Nanobody swaps against a GNAT family protein

The target is a GNAT family protein from Betaproteobacteria: MNIRRLLVSDAPAVQALRLAGLLEAPTAFGSSHEEEKDWPTSVVATLLQHGVDLAFFGAFRAQSLIGAVAFDRERVTHRSHKGLIWGMYVLPDYRSMGVARALLAHLLAFAADVPGVRQLNATVNSGNAIALRLFESFGFRAFGVEPDAMFIAGQFHSETHLCLHLSSTSTR

The starting binder is a nanobody, numbered sequentially along its chain: QVQLQESGGGLVQAGGSLRLSCAASGNTFRLLVMGWYRQAPGKEREFVAAISWDGTKSYADSVKGRFTISRDNAKNTVYLQMNSLKPEDTAVYYCASHFPSYWGQGTQVTVSS

This is the structural model for those sequences.
Amino acid sequence: MNIRRLLVSDAPAVQALRLAGLLEAPTAFGSSHEEEKDWPTSVVATLLQHGVDLAFFGAFRAQSLIGAVAFDRERVTHRSHKGLIWGMYVLPDYRSMGVARALLAHLLAFAADVPGVRQLNATVNSGNAIALRLFESFGFRAFGVEPDAMFIAGQFHSETHLCLHLSSTSTR
Amino acid sequence: QVQLQESGGGLVQAGGSLRLSCAASGNTFRLLVMGWYRQAPGKEREFVAAISWDGTKSYADSVKGRFTISRDNAKNTVYLQMNSLKPEDTAVYYCASHFPSYWGQGTQVTVSS
Repeated sequence: MNIRRLLVSDAPAVQALRLAGLLEAPTAFGSSHEEEKDWPTSVVATLLQHGVDLAFFGAFRAQSLIGAVAFDRERVTHRSHKGLIWGMYVLPDYRSMGVARALLAHLLAFAADVPGVRQLNATVNSGNAIALRLFESFGFRAFGVEPDAMFIAGQFHSETHLCLHLSSTSTR
Repeated sequence: QVQLQESGGGLVQAGGSLRLSCAASGNTFRLLVMGWYRQAPGKEREFVAAISWDGTKSYADSVKGRFTISRDNAKNTVYLQMNSLKPEDTAVYYCASHFPSYWGQGTQVTVSS
């Protein structure tokens, strides 16, 4: 298994993985399969350019993309010390094999080197104990539960908000 | 939570120019990619152009070299400059966002021969 930053050339694979996740695990995503299914791949490609403020990481098995996660620095000036983690998904056949852990570890190492980013925030469906334990194992701490954060297939879902403060190894 | 409002459509002669605007309001914090789509009568909606927050652009082949997308993040506004317009550009033009997905109501562009 190889973890690397996703590039513009990965856009078809990223889109396919994301669409699979939107069908299989809709509570892990803020948008729906119906909303995204007809987007051109070139739109996805615009998210995969090289920069430090928005980065996607992929897990590969034998050249196949099997999981992904995004680091997304907040762009409002007063919030630019914060990074968001979103879009974490691993194909069902590759779960319980350490893929999500490896993706998150890679993202954290990347984020530690982004100048000015001092904390990471994540939001997890409150019913997803596996994801909650994963984030907590990296030192994320829950700081709130948002009731009725999403309404999917006739059911309301709460979300747990987590934060990790990054070690300050950079001088200001 | 986000509203998108198009403006700038109208009637123009072939070879002419129009500039469309799309103002975003509400919780615009995470509008990473914005773009334009168009739909002519009896046809499927088609992609025209997109722009990411950092200014990376994408265009449909049919409009490359004639249309320019741009973005003012301070105003939460996206623009489509349409030059060398052709009758086949006649359509309702929709502003859209991606990640997350929102749509405007559309603005009519009519290009007369």

All structures here, and all gains or losses in binding, are computed rather than measured.

1. In the binder's CDR3, H98 rests against target W39 and V43. Should H98K be avoided? Yes, predicted binding drops. Lysine keeps W39 and forms a salt bridge with target E36, but lets go of V43. The new charge pair apparently cannot make up for losing a ring against this largely hydrophobic patch.

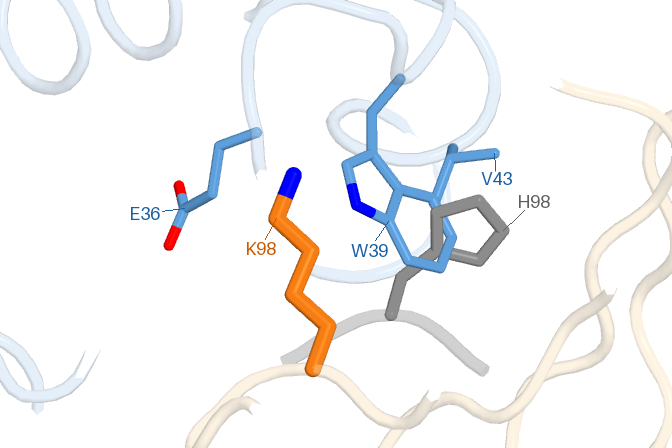
H98K, with the old side chain in gray, the new one in orange, and target E36, W39 and V43 in blue. These views use one predicted model apiece and draw its polar contacts as dashes; the discussion ignores those that don't recur across predictions.

2. Would the binder bind better or worse after H98R, which replaces the same histidine on target W39 and V43? Far worse, by prediction. The variant cannot be placed reliably on the target, so its contacts are unknown. Together with round 1, this suggests that a long, positive side chain suits the position poorly.

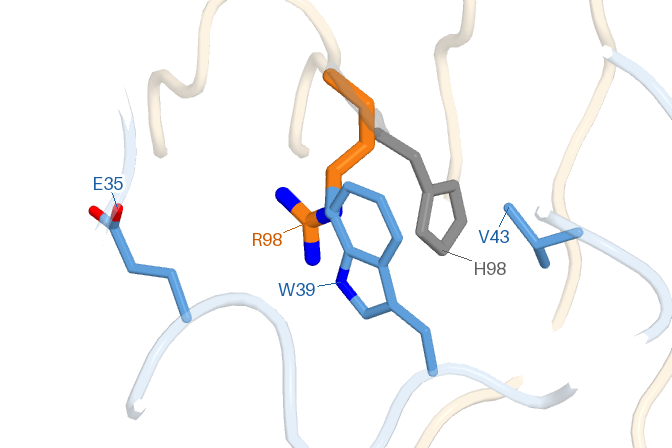
H98R, shown with target E35, W39 and V43.

3. Binder S97 only grazes target W39, H98 lies on W39 and V43, and F99 contacts target R18, W39, L47 and W86. Is binding preserved, improved or reduced following S97T, H98K and F99L together? Greatly reduced, the model predicts. No dependable structure emerges to explain the loss. H98K, already unfavourable alone, may contribute, but the other two swaps cannot be judged separately. The starting design remains the parent.

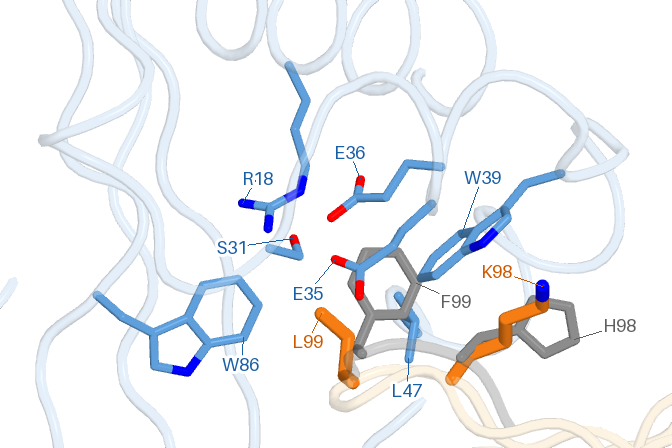
F99L and H98K, with target residues including R18, E36, W39, L47 and W86.

4. In CDR2, binder D54 makes only faint contact with target Q49. Should D54N go forward in affinity maturation? Yes; it is predicted to boost binding, and the variant becomes the parent. Asparagine hydrogen-bonds to the Q49 backbone and leans on target H50. Binder H98 also gains a hydrogen bond to target W39, while binder T56 loses its bond to Q49. The two side chains are similar in size, so the benefit plausibly comes from removing a negative charge or adding a hydrogen-bond donor.

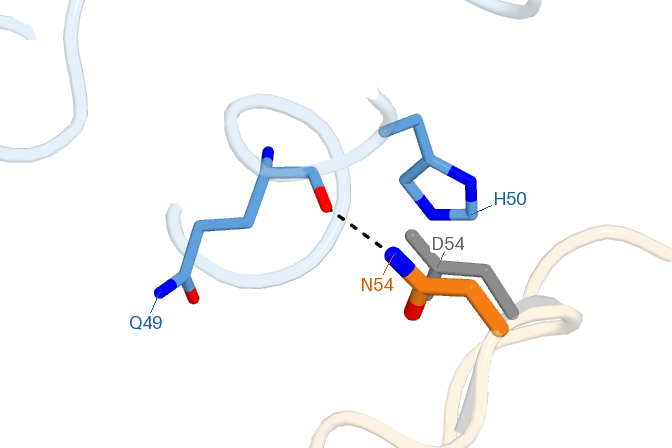
D54N beside target Q49 and H50.

5. Binder R30 now pairs with target E74 and touches L84, binder L31 has no steady partner, and binder S52 hydrogen-bonds to target H50. Relative to the parent, is the variant with R30Y, L31Q and S52D a tighter or a looser binder? Looser, as modelled. Y30 hydrogen-bonds to E74 and the backbone of target R75, Q31 hardly reaches either, and D52 keeps the H50 bond. However, the salt bridge goes, as does the bond from binder N54 to target Q49. Either loss could matter, as could the new charge in CDR2.

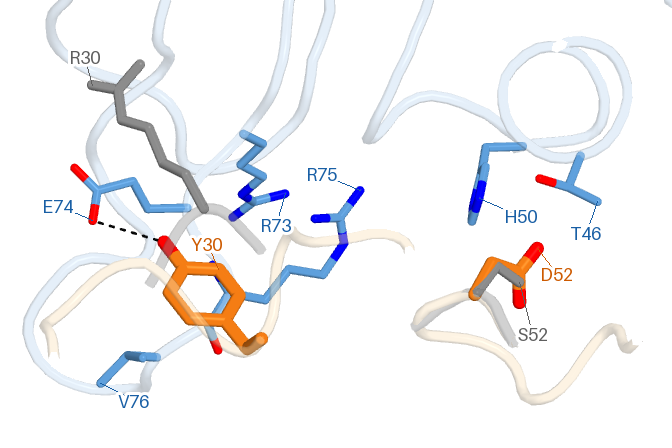
R30Y and S52D near target H50, E74 and R75, with the old binder laid onto the new pose.

6. Binder F29 sits on target V76, binder T56 on target T46, and binder F99 on target R18 and W86. Does combining F29S, T56I and F99L favour binding or disfavour it? The prediction favours it, and all three swaps are carried forward. S29 hydrogen-bonds through its backbone to target R75, I56 covers target T46 and Q49, and L99 meets target W39 and W86. No single swap can take the credit, but F99L, part of the losing set in round 3, can evidently belong to a better design.

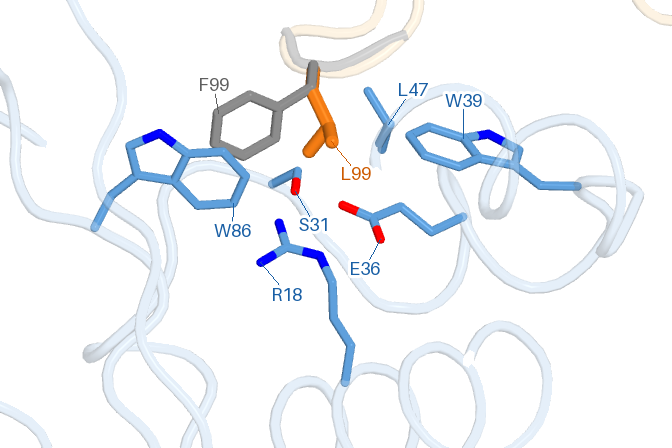
F99L, with target residues including R18, W39, L47 and W86.

7. Binder S58 touches target S42 and hydrogen-bonds to it. Should S58N be avoided? Yes, binding is expected to fall. Asparagine still touches S42 but makes no hydrogen bond, and binder S52 loses its bond to target H50. A short side chain with a hydroxyl probably matches the distance to S42 better than a longer amide.

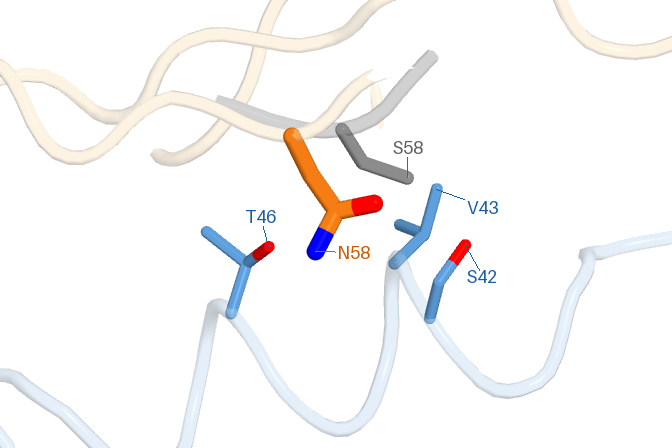
S58N beside target S42, V43 and T46.

8. Binder L31 brushes target R75, binder S58 bonds to target S42, and binder S101 rests on target E35. Would binding be better or worse after L31D, S58Q and S101N? Worse, according to the model. D31 finds no stable partner, N101 stays on E35, and Q58 touches target S42 and T46 without the hydrogen bond. The salt bridge from binder R30 to target E74 also disappears. The missing S42 bond echoes round 7, though any of the swaps may contribute.

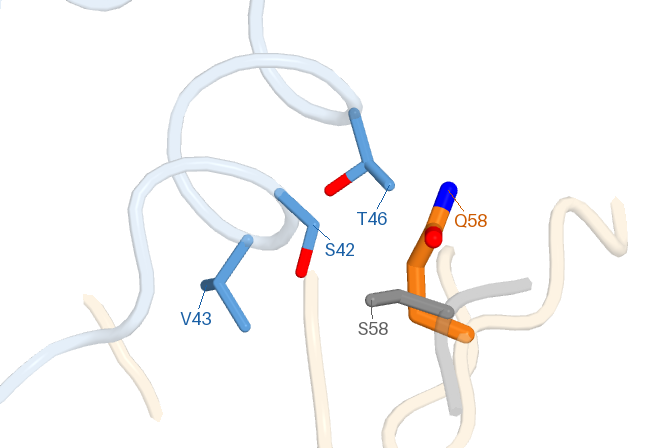
S58Q, shown with target S42, V43 and T46.

9. Binder R30 forms salt bridges with target D72 and E74, touches L84 and lies near the like-charged R75. Binder N54 and S101 contact target H50 and E35, respectively. Is binding preserved, improved or reduced following R30G, N54D and S101G? Reduced, by prediction. G30, D54 and G101 only skim the target, and binder S52 loses its H50 bond. Removing the salt bridges and reversing the swap from round 4 are both plausible causes.

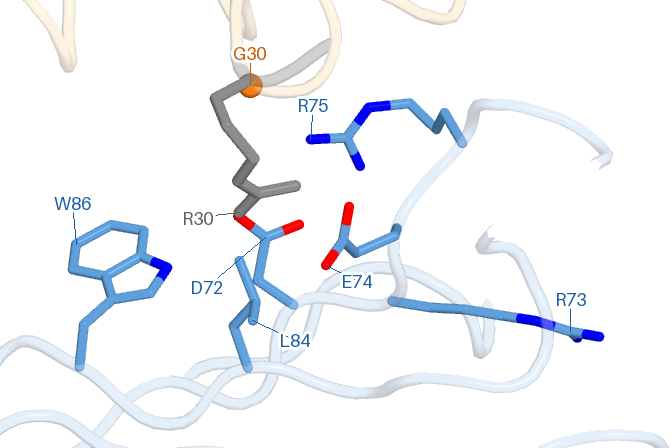
R30G, with target residues including D72, E74, R75 and L84.

10. Binder L31 lightly touches target R75, binder S52 bonds to target H50, and binder L99 lies against target W39 and W86. Should L31E, S52I and L99M be taken into affinity maturation? No; together they severely undermine predicted binding. E31 stays peripheral, I52 trades H50 for target T46 and L47, and M99 adds target R18 and L47. Binder V33 and Y37 gain contacts too, but binder F47, I56 and S58 lose their hold on target V43, Q49 and S42, respectively. The new contacts may come at the cost of how the whole binder sits.

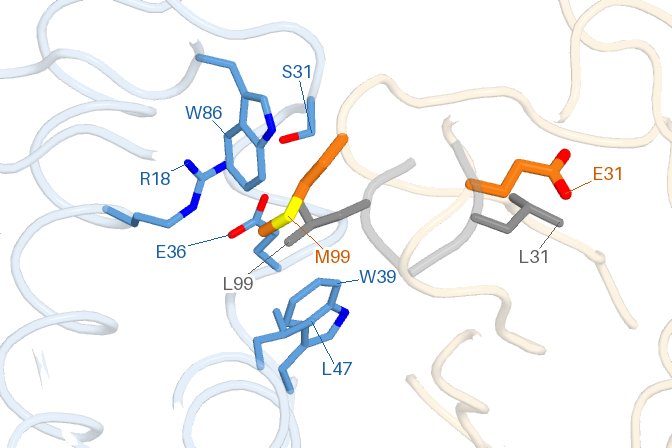
L99M and L31E, with target residues including R18, W39, L47 and W86.

11. Binder H98 still lies on target W39 and V43. Relative to the parent, is the H98Y variant a tighter or a looser binder? Tighter, as computed, and it becomes the parent. Tyrosine keeps both contacts and adds target E36, V44 and L47. The binder's framework Y37 also engages target W39 and the D38 backbone, although binder S52 loses its H50 bond and binder L99 leaves W39. A larger, neutral ring seems to fill this patch in a way that lysine and arginine cannot.

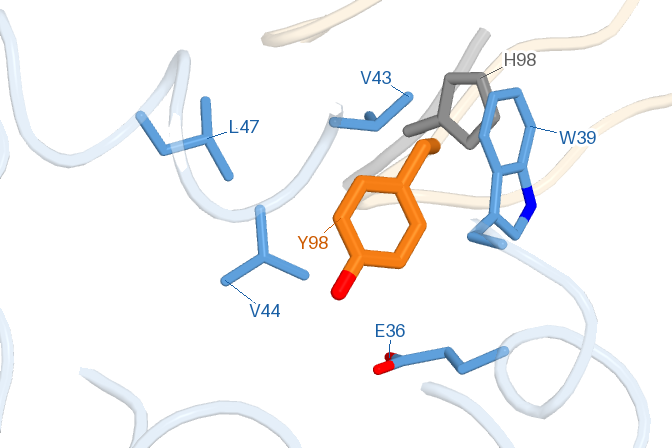
H98Y among target E36, W39, V43, V44 and L47.

12. Binder I56 rests on target T46 and Q49, while binder S58 bonds to target S42. Do I56N and S58T together favour binding or disfavour it? They favour it in the model, and both are kept. N56 retains its neighbours and hydrogen-bonds to the backbones of both. T58 preserves the S42 bond and also reaches target V43 and T46, and binder S52 regains its bond to target H50. Either swap may help: the amide adds polar bonds, while threonine adds a methyl group without giving up the hydroxyl.

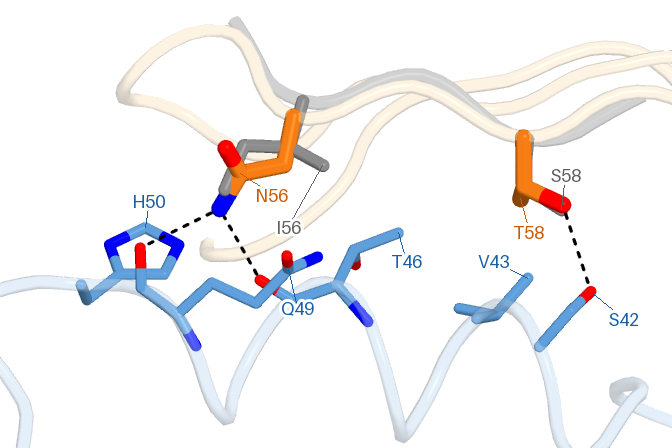
S58T and I56N along target S42, V43, T46, Q49 and H50.

13. Binder W53 hydrogen-bonds to target H50 and lies against target H50, D53 and R75. Should W53D be avoided? Not necessarily; predicted binding is about the same, though the parent keeps tryptophan. The new aspartate retains the H50 bond and forms a salt bridge with R75. Elsewhere in the binder, N54 gains a hydrogen bond while S29 and S52 lose theirs. Charge pairing may roughly repay the loss of the large ring.

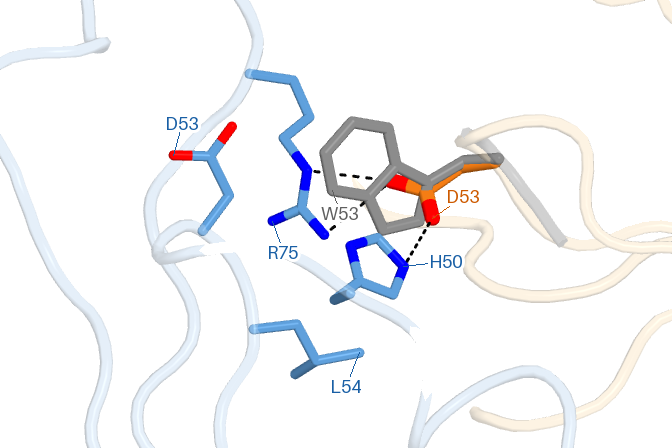
Binder swap W53D beside target H50, D53, L54 and R75.

14. Binder L99 now rests on target W86. Would the binder bind better or worse after L99Y? Worse, the calculation suggests. Tyrosine reaches target R18, W39 and L47 as well as W86, but binder Y37 and A96 come away from W39, and Y37 loses its bond to the target's D38 backbone. The bulkier side chain may win its own contacts by displacing those of its neighbours.

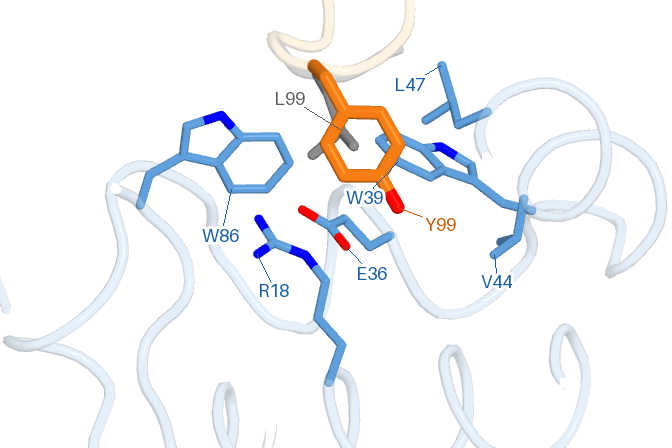
L99Y, with target residues including R18, W39, L47 and W86.

15. Binder N54 touches target H50 and hydrogen-bonds to it. Is binding preserved, improved or reduced following N54G? Roughly preserved, by prediction, and the parent stays as it is. Glycine scarcely meets H50, but binder N56 picks up a hydrogen bond to it and may compensate. Since glycine does about as well as asparagine here, the gain in round 4 may owe more to removing aspartate than to adding an amide.

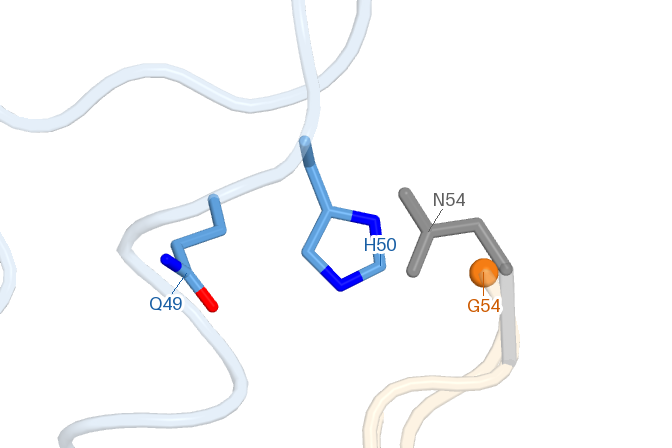
N54G beside target Q49 and H50.

16. In CDR1, binder L32 nestles against target L47 and W86. Should L32T go forward in affinity maturation? No; it is expected to weaken binding. Threonine keeps L47, touches target H50 and hydrogen-bonds to target R75, but no longer reaches W86. Among other shifts, binder V33 leaves target V43 and binder N56 loses its bond to the target's T46 backbone. A shorter, more polar side chain probably covers this hydrophobic spot less well.

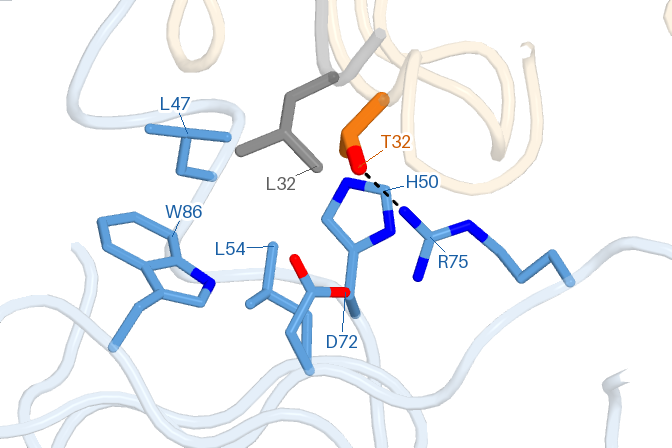
L32T, with target residues including L47, H50, R75 and W86.

17. Binder S29 hydrogen-bonds through its backbone to target R75. Relative to the parent, is the S29G variant a tighter or a looser binder? Neither; modelled affinity is similar, and serine stays. Glycine makes the same backbone bond, which suggests that the serine side chain contributes little.

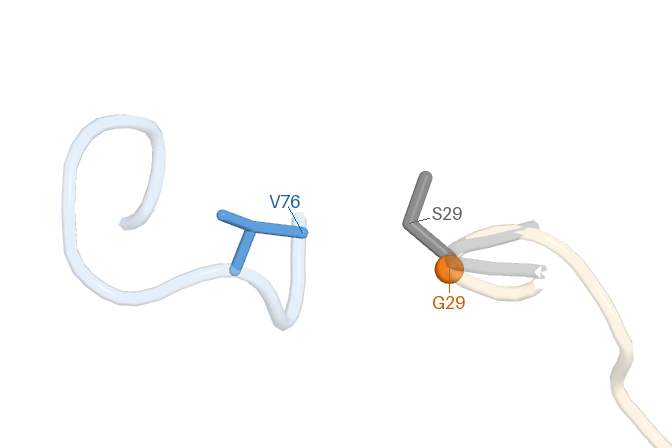
S29G beside target V76.

18. Binder S52 sits against target H50 and hydrogen-bonds to it. Does S52T favour binding or disfavour it? It is predicted to disfavour it. Threonine contacts target T46 instead of H50, despite keeping a hydroxyl. The H50 bond also disappears in rounds 11 and 13 with no net penalty, so its loss may not be the whole explanation. The position may simply have little room for a branched side chain.

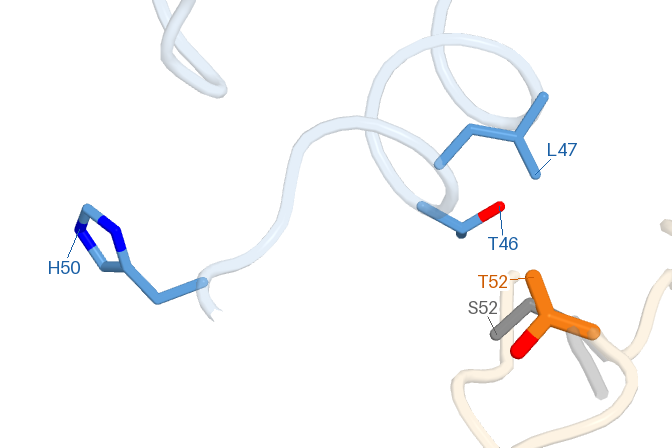
S52T beside target T46, L47 and H50.

The best design is the parent established in round 12. It differs from the start by F29S, D54N, T56N, S58T, H98Y and F99L, and it is predicted to bind far better, with a confidently modelled interface.

Its sequence is: QVQLQESGGGLVQAGGSLRLSCAASGNTSRLLVMGWYRQAPGKEREFVAAISWNGNKTYADSVKGRFTISRDNAKNTVYLQMNSLKPEDTAVYYCASYLPSYWGQGTQVTVSS

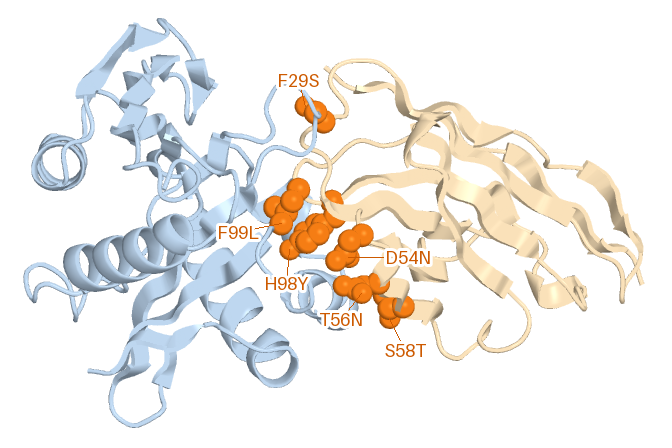
The whole final complex, with the target in pale blue, the binder in pale orange and the side chains that differ from the start as orange spheres.

The predictions favour a binder that covers the hydrophobic surface formed by target W39, V43, V44, L47 and W86. Tyrosine is the best residue tried at binder position 98, while leucine does better than threonine at 32 and better than tyrosine at 99. Binder V33, A96 and the framework residues Y37 and F47 complete this contact, though no swap tests them.

Along target S42, T46, Q49 and H50, the predictions favour compact, neutral, polar side chains in CDR2: serine at 52, asparagine or glycine at 54, and asparagine at 56 paired with threonine at 58. Near target R75 there is more freedom, since binder position 53 accepts tryptophan or aspartate and position 29 accepts serine or glycine.

The binder changes to avoid, on these predictions, are lysine or arginine at 98, aspartate at 54, a larger side chain at 52 and loss of the hydroxyl at 58. Keeping binder R30 is prudent, although it is only ever replaced alongside other swaps. Throughout, a new contact is worth weighing against what the rest of the interface gives up to make room for it.